# Side-chain changes in a minibinder against a Yokenella regensburgei toxin

A phenylalanine on a β-strand marked the site on the target, a toxin from Yokenella regensburgei, offering an aromatic ring for packing and a backbone for strand pairing. All structures and binding outcomes described here were computed rather than measured.

Target sequence, possibly one domain of the toxin: MDAIFVELPPFERSRALYLSDERFRELQIVLLQNPHAGEVIQHTGGLRKLRFKDVMRGKGTHGGLRIIYYWWQQRMQFLLFTLYNKNEMTDLTKEQCQVLAQLLRQRVRGL

Starting binder: QPITKEEALEIAKKVAERHSDVFKPDENTKYEVKEEEDGSWLVIVTRSDGKKLFVGISKNGKVITLYQRR

Predicted structure:
Amino acid sequence: MDAIFVELPPFERSRALYLSDERFRELQIVLLQNPHAGEVIQHTGGLRKLRFKDVMRGKGTHGGLRIIYYWWQQRMQFLLFTLYNKNEMTDLTKEQCQVLAQLLRQRVRGL
Amino acid sequence: QPITKEEALEIAKKVAERHSDVFKPDENTKYEVKEEEDGSWLVIVTRSDGKKLFVGISKNGKVITLYQRR
Repeated sequence: MDAIFVELPPFERSRALYLSDERFRELQIVLLQNPHAGEVIQHTGGLRKLRFKDVMRGKGTHGGLRIIYYWWQQRMQFLLFTLYNKNEMTDLTKEQCQVLAQLLRQRVRGL
Repeated sequence: QPITKEEALEIAKKVAERHSDVFKPDENTKYEVKEEEDGSWLVIVTRSDGKKLFVGISKNGKVITLYQRR
């Protein structure tokens, strides 16, 4: 599949804290195999939350990651909005979802 | 039939062209081609404004990763 991964600023900032380049490559493989792997987040215009295990080989003590993304099929783009560790945050707040939803509208509609 | 360094570079240029709405090389764009331990290639394309495109290519010429960073 010839799809491109585009990091939005919140994802870029969080990725540096949680994902090695090798683990990021593994995330890309998962999404390329199943772009709909993440669960749709209601009222966001189609953002998805993927549960992604941040486990080094042989080390099972890390908490899971949550990847917030959009599959823009028309442009063959994965828009990577943000990520967080489940140990630091249970879920996005309503305000955070609203901000991300606005970011999606601006990116997809060019506004 | 493993691809060469030059073939990996050409594949990366063609892929960038397909996604020019996301990443469009400029006149000062630099290309760095690295061979990985497993025979795959990583092509790093850096624009003058610092934006980067990363193209991972299998030893057989299949694009296996593709992402942009700022």

The binder's fourth strand paired with target Phe5, while its first helix lay against target Asp2, Ile4 and Gln77. Each round made substitutions in the incumbent, the best binder up to that point.

## The fourth strand and its neighbours

In round 1, the call for I64M, R69L and R70Q was that predicted binding was sharply down. Binder Arg69 had formed salt bridges with target Glu7 and Asp21, which leucine cannot make. That loss was a plausible cause, but the variant could not be placed reliably on the target, and no substitution was isolated.

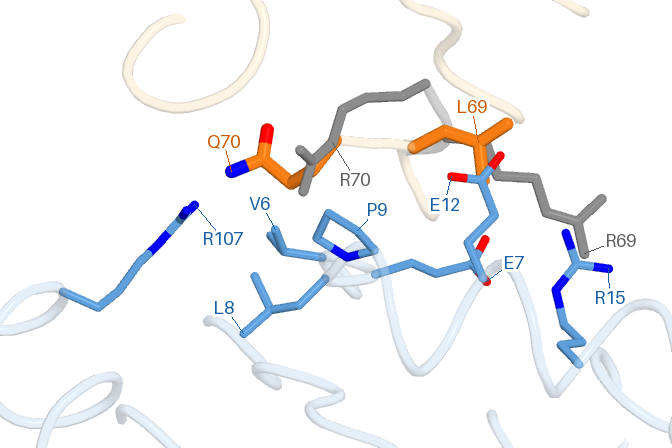
R69L and R70Q, with old side chains in gray, new ones in orange, and target residues including Glu7, Glu12 and Arg15 in blue. Only one of the repeated predictions is pictured each time, with dashes for its possible hydrogen bonds; the text follows the consensus of the predictions, so the two can differ.

In round 2, the outcome of Q68H for modelled engagement was a loss. Binder Gln68 had shared a backbone hydrogen bond with target Phe5, whereas histidine only grazed target Glu7 and Glu12. Binder Arg69 also lost its salt bridge to target Glu7 and its packing against Phe24, suggesting that the strand's end had shifted.

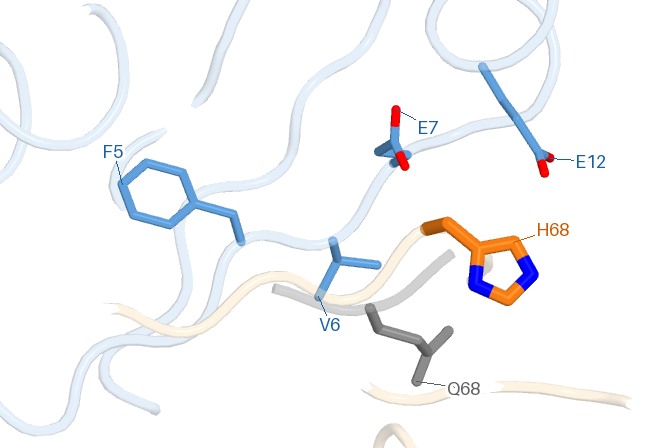
Q68H beside target Phe5, Val6, Glu7 and Glu12.

When it came to G56Y in round 3, predicted binding got better. Glycine on the binder's third strand had made no lasting contact, but tyrosine reached target Arg25, whose long side chain suits an aromatic ring. This apparently outweighed the loss of binder His19's hydrogen bond to the target Asp2 backbone and binder Arg69's packing against target Arg15 and Phe24. G56Y was carried forward.

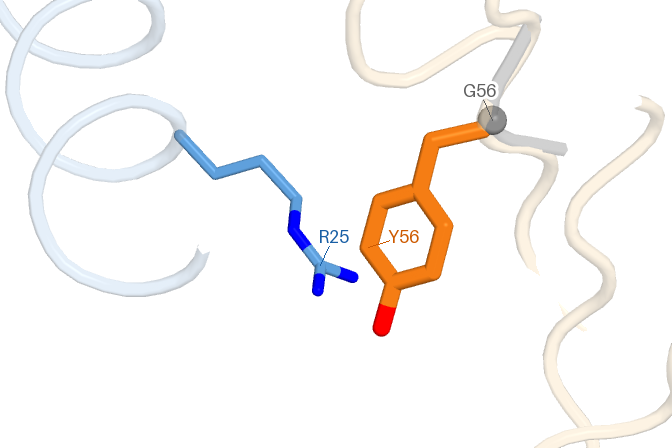
G56Y beside target Arg25.

For Q68F in round 4, computed binding was essentially flat. Phenylalanine kept the backbone bond to target Phe5 and added packing against Ile4, but binder Tyr67 lost contact with target Phe5 and Gln28, perhaps cancelling the gain. The incumbent stood.

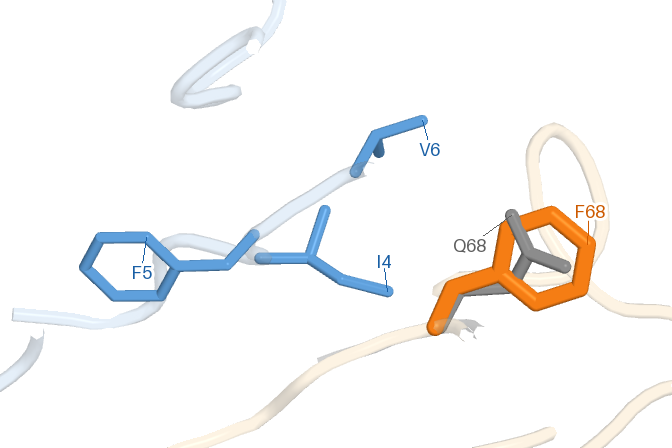
Q68F beside target Ile4, Phe5 and Val6.

The predicted outcome of Y56M, I64V and R70K in round 5 was a loss. Methionine still lay against target Arg25, and lysine in the binder's tail gained a salt bridge with target Glu12. However, the shorter Val64 gave up target Ile29 and only brushed Leu32. Poorer packing at binder position 56 or 64 may have been responsible.

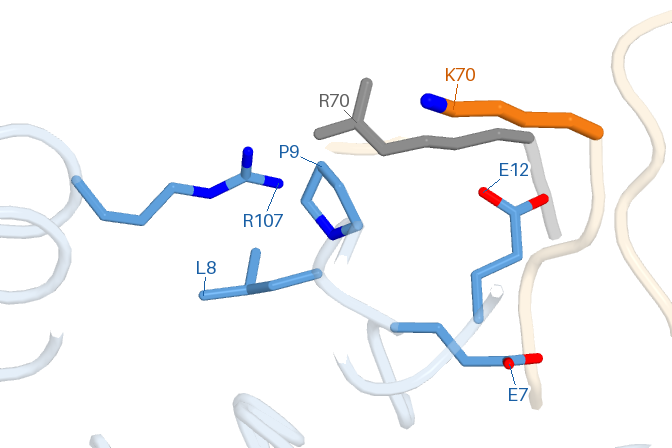
R70K near target Glu7, Pro9 and Glu12.

## The first helix, paired strand and tail

With V22K, L66Y and R70L in round 6, expected binding got much worse, and no dependable complex emerged. Binder Val22 had nestled against target Ile4, Val6 and Gln77, and binder Leu66 had also touched Ile4. A charge or a bulky ring may have fitted this largely nonpolar patch poorly.

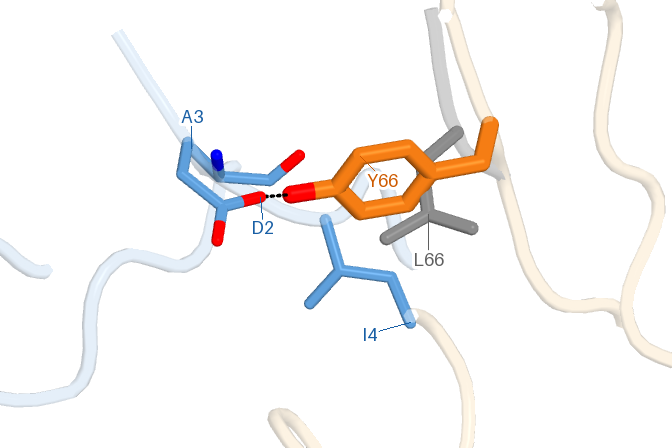
L66Y near target Asp2, Ala3 and Ile4.

The call for R70V in round 7 was that predicted binding was about level. Valine rested against target Glu12 as arginine had, and binder Gln68 gained a backbone bond to target Glu7. The terminal side chain's charge thus seemed dispensable, although the substitution was not kept.

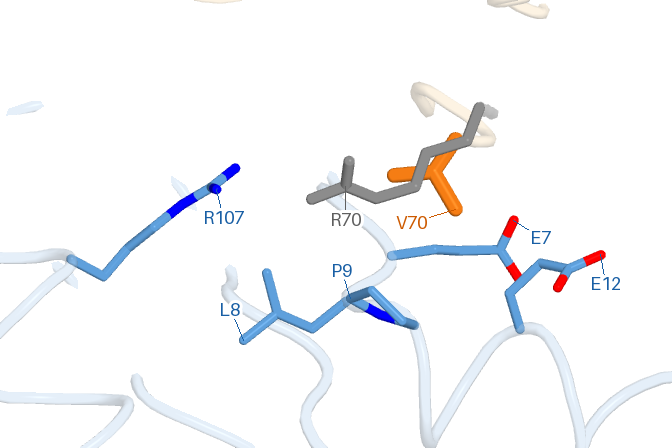
R70V near target Glu7, Pro9 and Glu12.

In round 8, the outcome of H19Q, D21N and R70K was a large loss in modelled engagement. Binder Gln19 still touched target Ile4 but lacked histidine's contacts with Asp2 and Ala3. Binder Asn21 lost the hydrogen bond to target Gln77, and binder Lys70 scarcely reached target Glu12. Binder Val22 also left target Val6, suggesting a loosened helix, for which a new salt bridge from binder Glu36 to target Arg25 did not compensate.

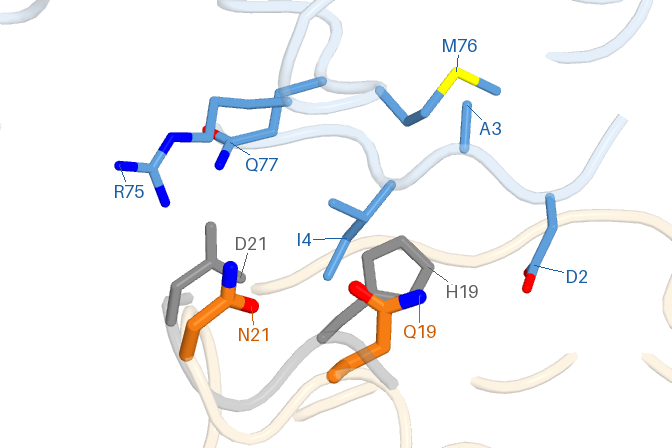
H19Q and D21N near target Asp2, Ile4, Arg75 and Gln77.

As for L66T and Y67H in round 9, predicted binding improved. Threonine, which favors strands, preserved leucine's packing against target Ile4 and backbone bond to Phe5. Histidine retained tyrosine's contacts with target Phe5, Phe24 and Gln28 and added a hydrogen bond to Gln28. Binder Gln68 also extended the strand pairing to target Glu7. Either substitution could have helped, and both entered the incumbent.

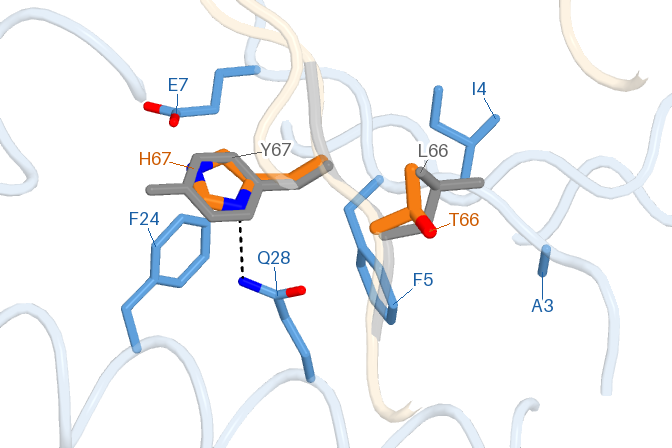
L66T and Y67H among target Ile4, Phe5, Phe24 and Gln28.

For V45F, K51A and Q68H in round 10, computed binding was up, and all were carried forward. The contacts did not explain the gain. Binder positions 45 and 51, on the second and third strands, had no persistent target contact before or after, and His68 simply kept the backbone bonds to target Phe5 and Glu7. Q68H alone had been unfavorable earlier, so its effect may have depended on context or been outweighed here.

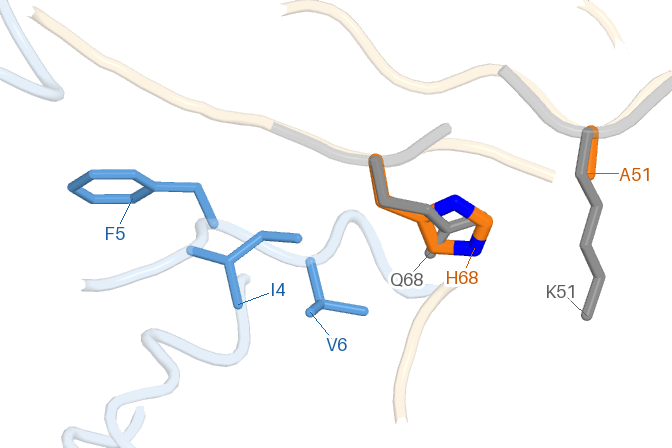
Q68H and K51A, with target Ile4, Phe5 and Val6.

## Contacts with the target's N-terminus and flanking helix

The predicted outcome of H19Q and I64F in round 11 was a severe loss, with no credible bound arrangement. Binder His19 had hydrogen-bonded to target Asp2, and binder Ile64 had packed against target Ile29. H19Q had now featured in two steep declines, but crowding by phenylalanine could also have explained this one.

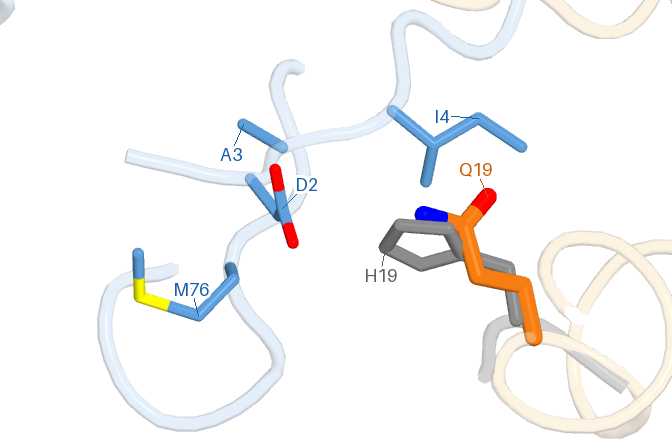
H19Q near target Asp2, Ala3, Ile4 and Met76.

When it came to T65D, T66V and H67W in round 12, modelled binding got far worse. Aspartate lost threonine's hydrogen bond to target Gln28, while valine preserved the existing contacts. Tryptophan additionally reached target Arg25, and binder Ile64 parted from target Ile29. The larger ring or the new charge may have unsettled the strand against this target helix.

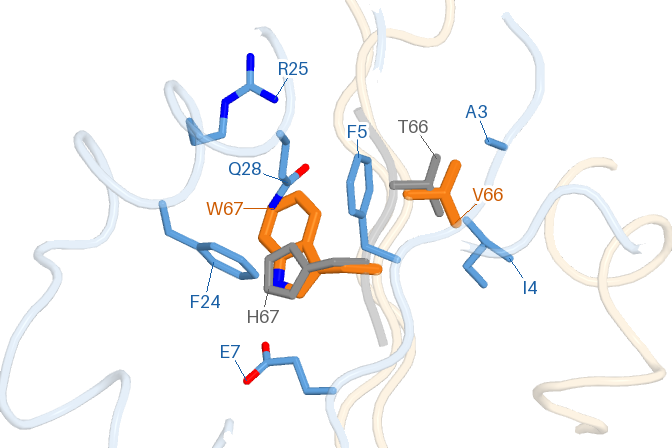
H67W and T66V among target Ile4, Phe5, Phe24, Arg25 and Gln28.

The call for H19K, Y56D and I64V in round 13 was that predicted binding was roughly flat. Lysine formed a salt bridge with target Asp2 and aspartate with target Arg25, each preserving its predecessor's packing, and valine this time held target Ile29. Complementary charges appeared to be workable replacements for the rings, though binder Arg18 no longer packed against target Asp2. The incumbent remained.

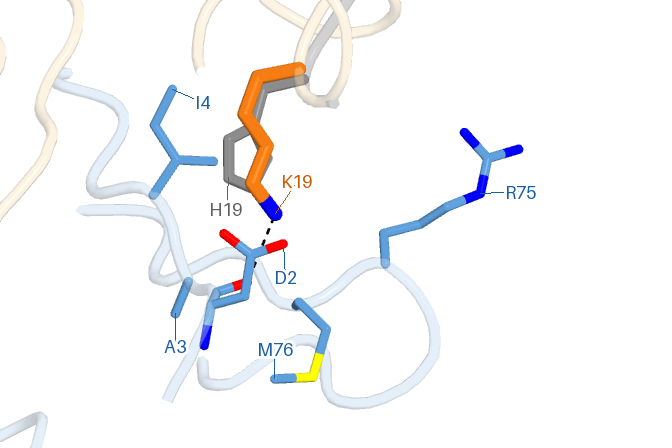
H19K near target Asp2, Ala3 and Ile4.

In round 14, I64V and H68F brought no clear change in expected engagement and were not adopted. Packing against target Ile29 and backbone pairing with Phe5 and Glu7 persisted, consistent with binder position 68 acting mainly through its backbone.

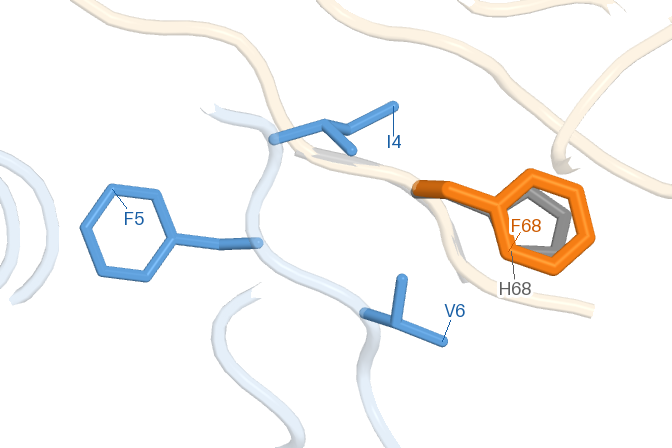
H68F beside target Ile4, Phe5 and Val6.

## The first helix beside the paired strands

With R18H in round 15, predicted binding stayed about where it was. Histidine replaced arginine's salt bridge to target Asp2 with a hydrogen bond, while binder His19 moved its own bond to that residue's backbone and stopped packing against it. Target Asp2 seemed to accept different polar partners, and the incumbent was retained.

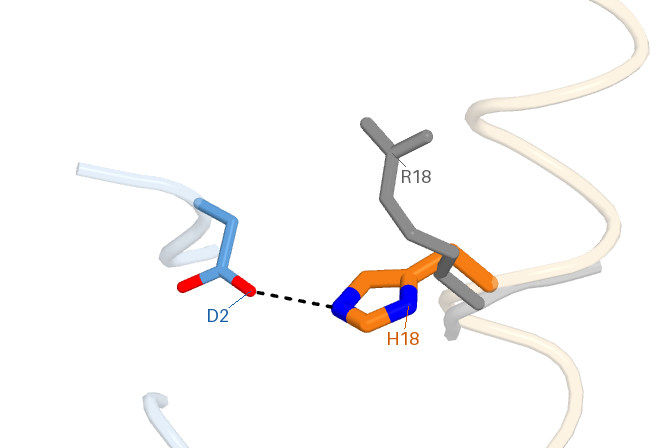
R18H beside target Asp2.

For V22H, T66V and R69K in round 16, computed binding was steeply down. Histidine gained a hydrogen bond to target Gln77 but lost valine's contact with Val6, and binder Arg18 and His19 lost contacts with target Asp2. Binder Val66 kept the strand contacts, and Lys69 kept the salt bridge that arginine by then made with target Glu12. A displaced helix was plausible, although T66V, also present in round 12, could not be excluded.

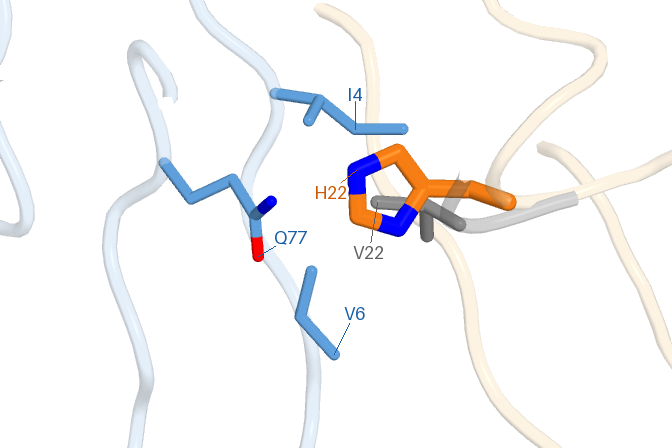
V22H near target Ile4, Val6 and Gln77.

The predicted outcome of V15A, S20A and H68F in round 17 was no appreciable change, and none was kept. Binder helix positions 15 and 20 had no stable target contact in either form, and Phe68 maintained the backbone pairing. A new salt bridge from binder Glu36 to target Arg25 and a hydrogen bond from binder His67 to target Glu7 brought no evident benefit.

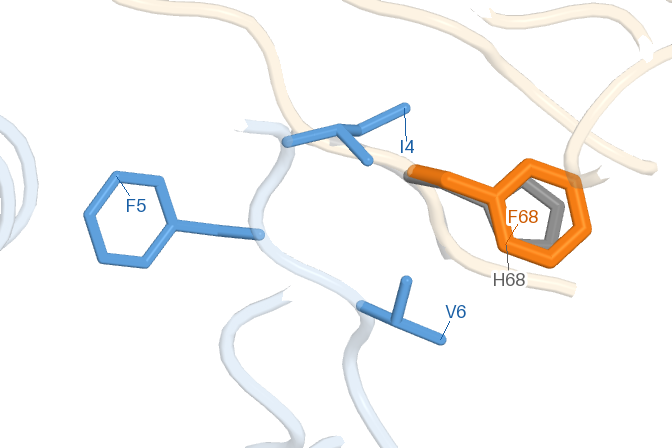
H68F alongside target Ile4, Phe5 and Val6.

## The interface as a whole

The best design came from round 10 and carried V45F, K51A, G56Y, L66T, Y67H and Q68H. Its interface was confidently modelled, and its predicted binding was far better than that of the starting binder.

Final binder: QPITKEEALEIAKKVAERHSDVFKPDENTKYEVKEEEDGSWLVIFTRSDGAKLFVYISKNGKVITTHHRR

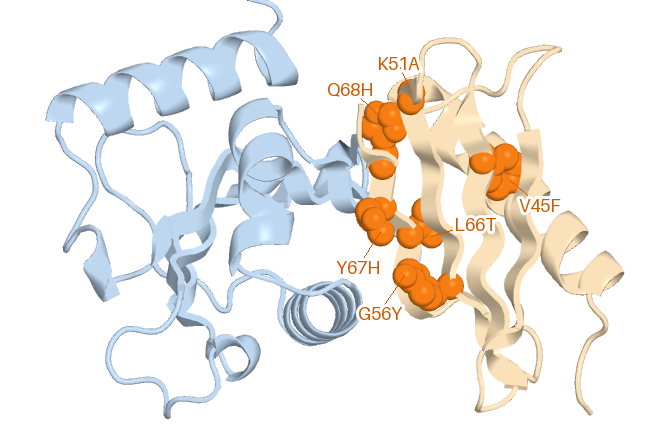
The final complex, with the target in pale blue, the binder in pale orange and side chains that differ from the start as orange spheres.

The predictions favored a binder strand whose positions 66 and 68 paired with the backbone of target Phe5 and Glu7, with threonine at 66 and a modest polar ring at 67. Against the target helix, they favored an aliphatic residue at binder position 64 for Ile29, a hydrogen-bonding threonine at 65 for Gln28, and tyrosine at 56 for Arg25, the only gain traced to a single substitution. Binder Arg69 supplied positive charge near target Glu7 and Glu12, while position 70 tolerated valine.

On the binder helix, the predictions favored basic or histidine side chains at 18 and 19 for target Asp2, aspartate at 21 for target Arg75 and Gln77, and a small nonpolar residue at 22 for target Ile4 and Val6. They argued against glutamine at binder position 19, large polar residues at 22, bulky rings at 64 or 66, aspartate at 65, valine at 66, tryptophan at 67 and loss of charge at 69, although each of these was tested only alongside other substitutions.